Biochemist: The target is a LuxR family transcriptional regulator from Pontibacter.

Target sequence: MTFFMKANLQILSWRECSMIAYLADGYTNKQIGEKFNLSEDDVQEYLQKMMKKKGFNHSYQLISWAYLDGVLK

Starting antibody Fv: VH: QVQLVQSGAEVKKPGASVKVSCKASGYTFTDYFISWVRQAPGQGIEWMGWILPGRGHTNYAQKVQGRVTMTTDRSTSTAYMDLRSLRSDDTAVYYCARDEYDSGPDGSGIYPLGVWGQGTTVTVSS VL: DVVMTQSPLSLPVTLGQPASISCRSSQSLLDDDGNNLLNWFQQRPGQSPRRLIYKASTRASGVPDRFSGSGSGTDFTLKISRVEAEDVGFYYCMQGLWLPLTFGGGTKVEIK

Predicted complex (target, then binder):
Amino acid sequence: MTFFMKANLQILSWRECSMIAYLADGYTNKQIGEKFNLSEDDVQEYLQKMMKKKGFNHSYQLISWAYLDGVLK
Amino acid sequence: QVQLVQSGAEVKKPGASVKVSCKASGYTFTDYFISWVRQAPGQGIEWMGWILPGRGHTNYAQKVQGRVTMTTDRSTSTAYMDLRSLRSDDTAVYYCARDEYDSGPDGSGIYPLGVWGQGTTVTVSS
Amino acid sequence: DVVMTQSPLSLPVTLGQPASISCRSSQSLLDDDGNNLLNWFQQRPGQSPRRLIYKASTRASGVPDRFSGSGSGTDFTLKISRVEAEDVGFYYCMQGLWLPLTFGGGTKVEIK
Repeated sequence: MTFFMKANLQILSWRECSMIAYLADGYTNKQIGEKFNLSEDDVQEYLQKMMKKKGFNHSYQLISWAYLDGVLK
Repeated sequence: QVQLVQSGAEVKKPGASVKVSCKASGYTFTDYFISWVRQAPGQGIEWMGWILPGRGHTNYAQKVQGRVTMTTDRSTSTAYMDLRSLRSDDTAVYYCARDEYDSGPDGSGIYPLGVWGQGTTVTVSS
Repeated sequence: DVVMTQSPLSLPVTLGQPASISCRSSQSLLDDDGNNLLNWFQQRPGQSPRRLIYKASTRASGVPDRFSGSGSGTDFTLKISRVEAEDVGFYYCMQGLWLPLTFGGGTKVEIK
């Protein structure tokens, strides 16, 4: 469920939502990387870009945000 | 060989609920998202949401939010889609679909909706 | 939501002749890695959809080489170089970059 009606900033990529769900299920960056053919460092960079967009300092804030905003249930 | 085998056709009255099952085989069930997709007669295809087996994280499409629950049973490798408060415009063929590996030369990964179940016809009529 | 627009809605073709289907998205489907996350599905009468093309131009396993995909950004095309009787059915594009996943309205291919 999307709570915000902002232009393209509300649209989440399939990859972004998938990565957050894998994190919430306990997958490591290495395991996520294996699924997307990305290095562990690339996954961390991807997650850091998401955190920066939201003003977060840690990945657990992405997970918390996802549940509060209705991206995950 | 990856297979998704769905439950049989259902006929329901308005206001009822339907629960469609999707038994997965040929892979590690918890590794991949299962999406639910429907196709109404004379209409296009609509993505309803997805679930990651394991702890059961879900995302639901806005149009069905509040009426749908997607679950899994890890012991039987089966995904379920429960749609409540049925209306006549919920008449459709319902599919489960799994993400698919691609191992192409450009460095591969998973992509959505690569493997499909056979479909389950749900008819909602008074 | 990303709107996917297909044309034509109905495409009668002569056996052995080429066919072309257009798909346009309301947003760019180019991801951060330079891939266009556009898929083409075929649905034969009475069957579930099967993926023909992913990443705009990559054929899925087992798909004959008479099927090809092209395009970038927002404009995409599926081509069948020589239509065969088994190609009758509906064809759908789908964008796989953004949630929710969204499909084009479909194109019915039939032999005239």

Structural biologist: Every structure and binding outcome we discuss is computed rather than measured.

Biochemist: Numbering each chain sequentially, what does heavy-chain L52N/P53I do?

Structural biologist: Predicted affinity is far lower. In the parent, L52 rests against target A21, Y22 and D25, while P53 grazes D25. The mutant cannot be placed reliably, so blaming lost hydrophobic packing or an altered loop shape is only inference.

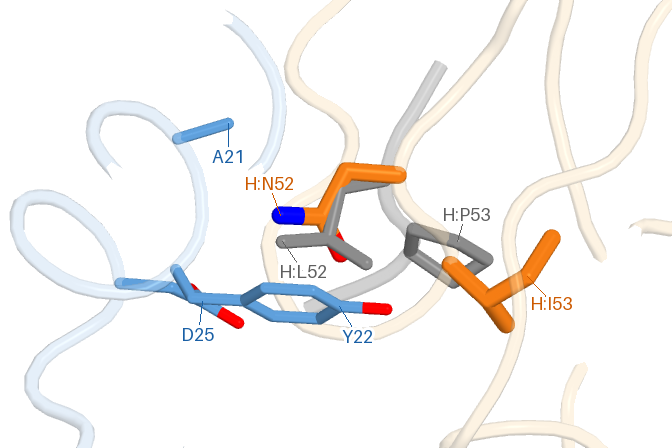
Heavy-chain L52N/P53I near target A21, Y22 and D25, with old side chains gray, new ones orange and target residues blue. In every panel, a dashed line is a polar contact in that particular model; the description keeps to bonds found in a majority of the models.

Biochemist: What about heavy-chain I110D with light-chain L97R?

Structural biologist: Predicted affinity is about the same, so the parent stays. Heavy-chain 110 trades packing against target K35 and F36 for a salt bridge to K35, perhaps an even exchange. Light-chain 97 still bonds to target W14 through its backbone, which arginine can do as well as leucine.

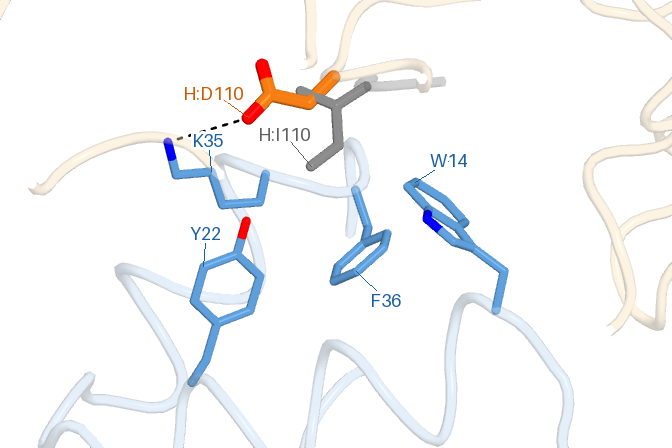
Heavy-chain I110D with target W14, Y22, K35 and F36.

Biochemist: And heavy-chain T30D/T58E?

Structural biologist: The calculation disfavors it. D30 keeps the backbone bond to target Y27. E58 lies against target K73 and keeps their backbone pairing, but loses threonine's side-chain hydrogen bond. Light-chain L99 also loses its bond to target L12. These losses may outweigh a new salt bridge between heavy-chain R55 and target D25.

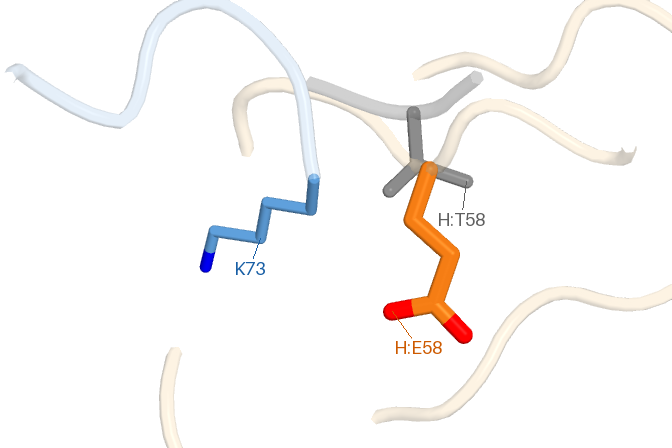
Heavy-chain T58E beside target K73.

Biochemist: How does heavy-chain F33W/P112A fare?

Structural biologist: Its predicted affinity is lower. The parent's F33 covers target S18, A21 and Y22, and P112 meets target W14. Tryptophan might crowd one site and alanine underfill the other, but the mutant's placement is too uncertain to tell.

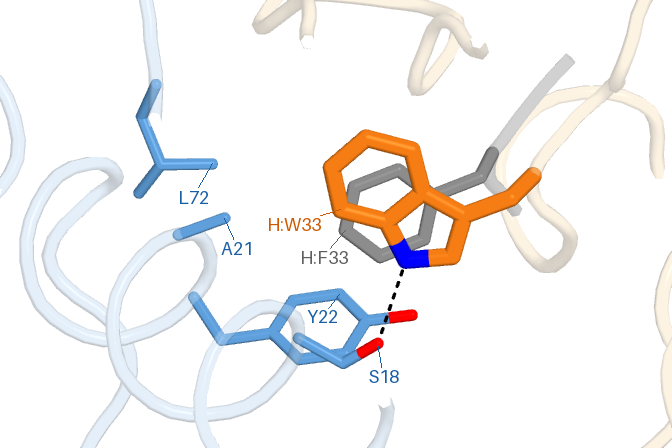
Heavy-chain F33W with target S18, A21, Y22 and L72.

Biochemist: What happens with heavy-chain I110D/Y111F?

Structural biologist: It is disfavored by the calculation, with no dependable binding geometry. Y111 only brushes target W14 in the parent, so contacts offer little explanation. Since I110D was tolerated in another pairing, the tyrosine hydroxyl may matter, but this mutant doesn't isolate it.

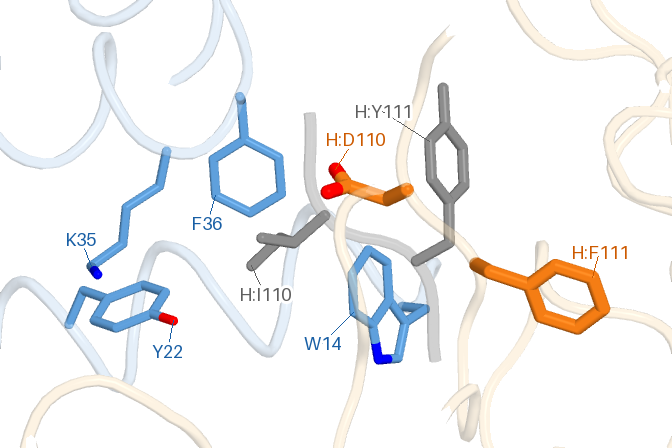
Heavy-chain I110D/Y111F overlaid on the parent's pose, near target W14, Y22, K35 and F36.

Biochemist: And heavy-chain G54K/I110L?

Structural biologist: Predicted affinity is essentially unchanged, and neither substitution is kept. K54 reaches target D25 and Y27, while L110 holds target K35 and swaps F36 for Y22. The added packing may be offset by rearranged hydrogen bonds around target D25, including one lost from heavy-chain R55.

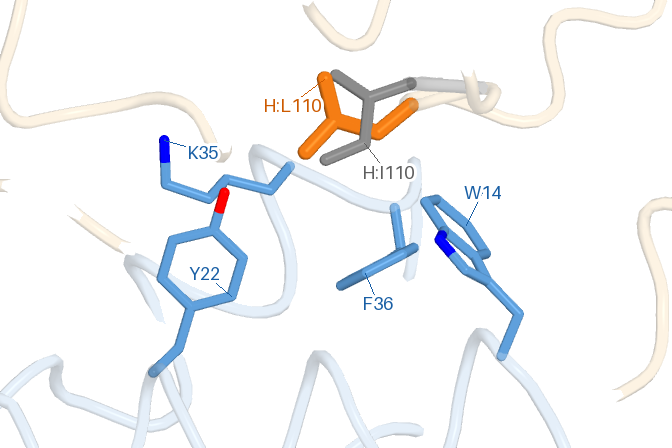
Heavy-chain I110L with target W14, Y22, K35 and F36.

Biochemist: What of heavy-chain G109W with light-chain L97I?

Structural biologist: This mutant has lower predicted affinity. The new tryptophan reaches target R15, but light-chain I97 loses the backbone bond to target W14. Heavy-chain W50 and H57 also lose contact with target A21, suggesting a less favorable seating overall.

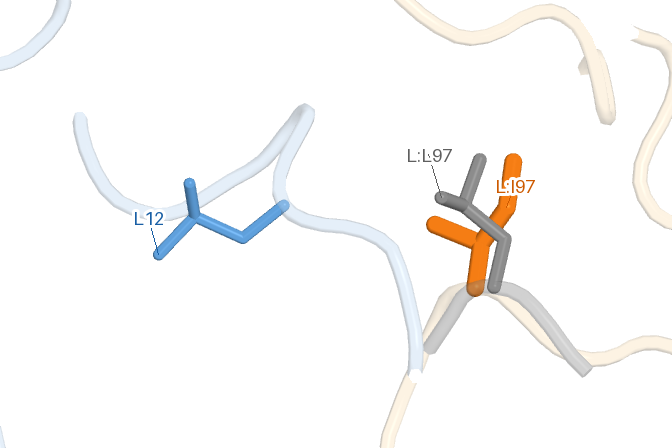
Light-chain L97I near target L12, with the parent overlaid on the mutant's pose.

Biochemist: How about heavy-chain D31E/G54V?

Structural biologist: The calculation disfavors the pair. E31 preserves the backbone bonds to target Y22 and K35, and V54 leans on target D25. However, heavy-chain H57 and T58 lose hydrogen bonds to the target backbone at D25 and K73, respectively. A branched residue replacing glycine may nudge their loop.

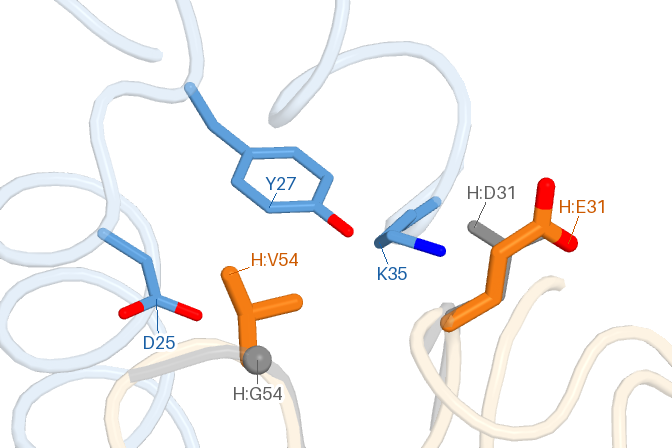
Heavy-chain D31E/G54V with target D25, Y27 and K35.

Biochemist: And heavy-chain H57Y with light-chain L99H?

Structural biologist: Predicted affinity is lower. Light-chain H99 keeps leucine's contacts. Heavy-chain Y57 still packs against the target, but lacks histidine's hydrogen bonds to target Y67 and the backbone of A24 and D25. Histidine's compact ring, with its two nitrogens, probably suits that polar site better.

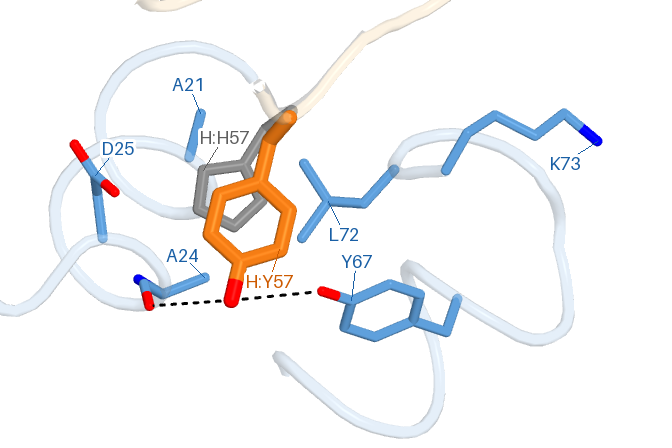
Heavy-chain H57Y among target A21, A24, D25, Y67 and L72.

Biochemist: What does heavy-chain E100I/I110D give?

Structural biologist: Higher predicted affinity, so it becomes the parent. E100 had no stable target contact, whereas I100 lightly touches target W14 and Y22. D110 gives up isoleucine's contacts with target K35 and F36. Elsewhere, heavy-chain W50 and Y101 gain packing on target W14, and heavy-chain D31 loses its bond to target Y22 but forms a salt bridge with K35. Removing a charge near aromatic residues may help the loop settle, though neither substitution can take sole credit.

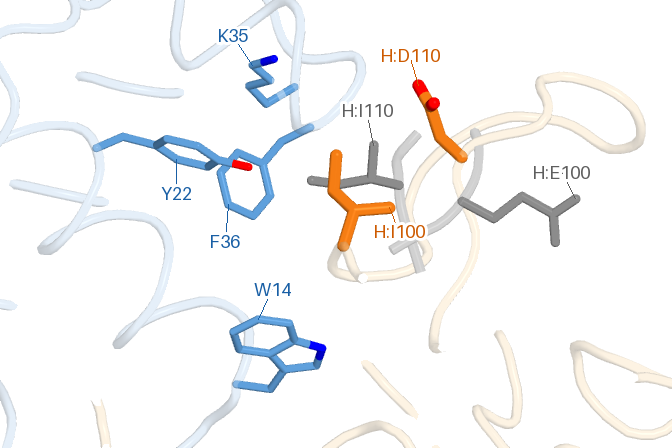
Heavy-chain E100I/I110D with target W14, Y22, K35 and F36.

Biochemist: On that parent, what about heavy-chain R55F with light-chain D33S?

Structural biologist: It is strongly disfavored by the calculation, and no trustworthy complex emerges. Heavy-chain R55 had packed against target D25 and bonded to it through the backbone, while light-chain D33 formed a salt bridge with target R15. Losing charge complementarity at both sites is a plausible cause.

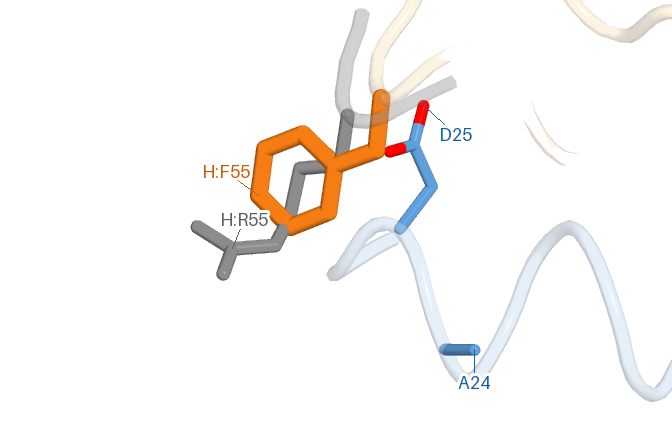
Heavy-chain R55F beside target A24 and D25.

Biochemist: And heavy-chain H57N/I100Y?

Structural biologist: Predicted affinity is much lower. N57 keeps the hydrogen bond to target Y67 and touches L72, but loses histidine's hold on A21, A24 and D25. Y100 finds no steady partner, and heavy-chain W50 leaves target W14. Asparagine seems to replace only part of what histidine offers, although either substitution could contribute.

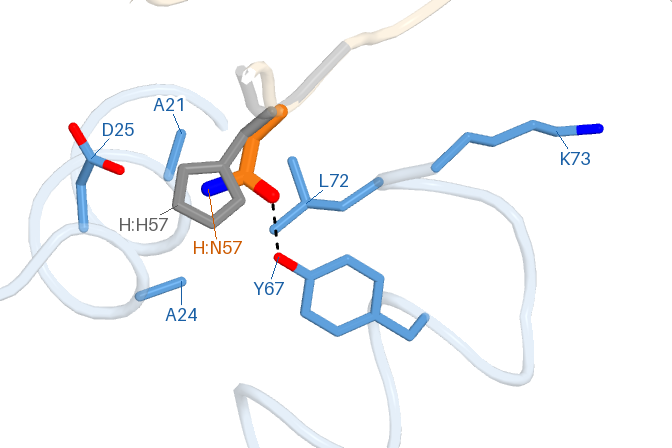
Heavy-chain H57N among target A21, A24, D25, Y67 and L72.

Biochemist: How does heavy-chain F33L/Y101F compare?

Structural biologist: The calculation disfavors it. L33 retains contact with target W14 but no longer covers S18, A21 and Y22. Y101 had packed against target W14, R15 and F36, whereas F101 merely skims E34. Heavy-chain S103 also loses target K35 and F36. Both the broad ring at 33 and the hydroxyl at 101 may help seat the loops.

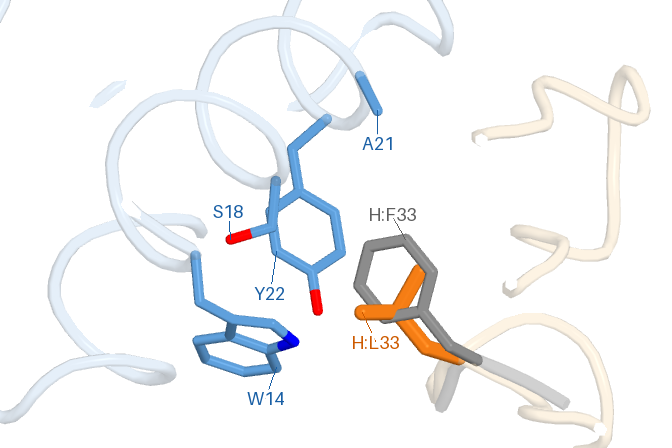
Heavy-chain F33L with target W14, S18, A21 and Y22.

Biochemist: What about light-chain L97R/L101Q?

Structural biologist: It is favored by the calculation and becomes the parent. R97 preserves the backbone bond to target W14, and Q101 packs against that tryptophan, which leucine hardly reached. Light-chain D33 also gains a hydrogen bond to target Y46. Fuller enclosure of W14 may explain the gain, but the substitutions aren't tested separately.

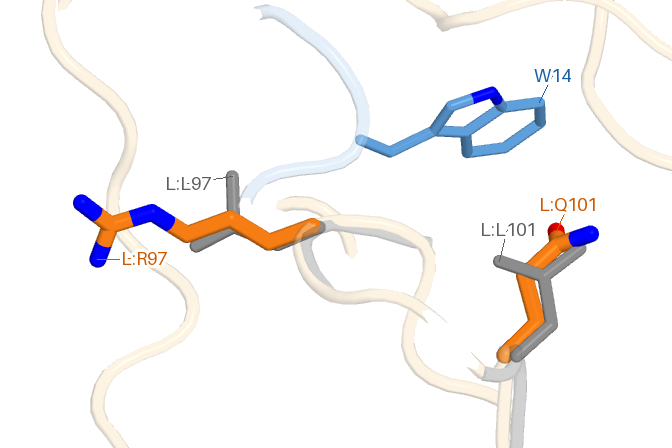
Light-chain L97R/L101Q beside target W14.

Biochemist: And heavy-chain G54H with light-chain W98E?

Structural biologist: Predicted affinity is far lower, and the binding mode is unresolved. Light-chain W98 had lain across target I11, L12 and S13, a largely nonpolar stretch that glutamate probably suits poorly. Heavy-chain G54 only grazed target D25, though added bulk there could also matter.

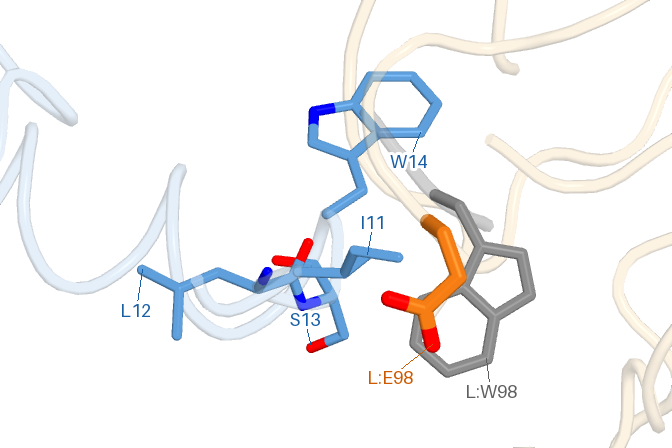
Light-chain W98E with target I11, L12, S13 and W14.

Biochemist: What happens with heavy-chain Y101N and light-chain G96N?

Structural biologist: The calculation strongly disfavors this mutant. Yet heavy-chain N101 still contacts target W14, R15 and F36, and light-chain 96 remains at the edge of W14. Heavy-chain S103 loses its packing on target F36, but the contacts don't explain so large a drop.

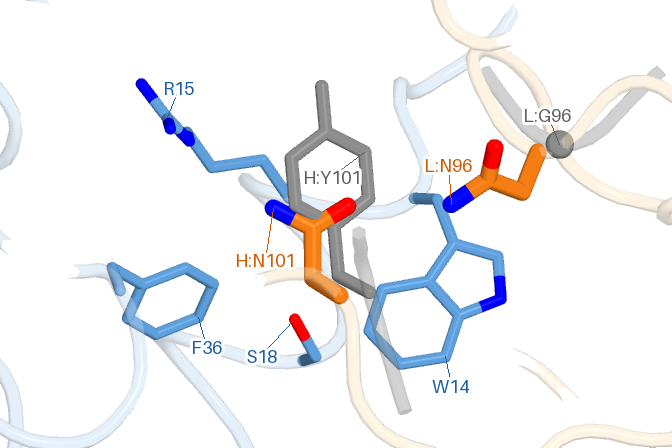
Heavy-chain Y101N and light-chain G96N with target W14, R15, S18 and F36.

Biochemist: Which design comes out best overall?

Structural biologist: The one carrying heavy-chain E100I/I110D and light-chain L97R/L101Q. Its predicted affinity is far higher than the starting design's, and its interface is modelled with moderate confidence.

Its sequence: VH: QVQLVQSGAEVKKPGASVKVSCKASGYTFTDYFISWVRQAPGQGIEWMGWILPGRGHTNYAQKVQGRVTMTTDRSTSTAYMDLRSLRSDDTAVYYCARDIYDSGPDGSGDYPLGVWGQGTTVTVSS VL: DVVMTQSPLSLPVTLGQPASISCRSSQSLLDDDGNNLLNWFQQRPGQSPRRLIYKASTRASGVPDRFSGSGSGTDFTLKISRVEAEDVGFYYCMQGRWLPQTFGGGTKVEIK

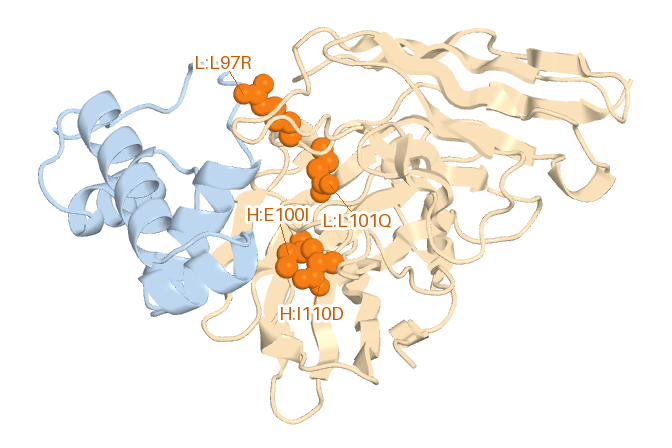
The whole final complex, with the target pale blue, the binder pale orange and side chains that differ from the start as orange spheres.

Biochemist: So what does this target want from a binder?

Structural biologist: The predictions favor surrounding target W14, here with heavy-chain W50, Y101 and P112 and light-chain L99 and Q101. Along the helix bearing target A21 through D25, they favor heavy-chain phenylalanine at 33, leucine at 52 and a hydrogen-bonding histidine at 57. Light-chain W98 supplies a large aromatic surface for target I11 through S13, and heavy-chain T58 offers a hydroxyl to the backbone of target K73.

The favored charges are complementary: heavy-chain D31 near target K35, heavy-chain R55 near target D25, and light-chain D31 and D33 near target R15. In the heavy chain, isoleucine at 100 is favored together with aspartate at 110.

The predictions argue against resizing the contacting aromatics, removing those charges, or disturbing the backbone bonds from light-chain 97 and 99 to target W14 and L12. Because the substitutions come in pairs, each single-position preference remains an inference.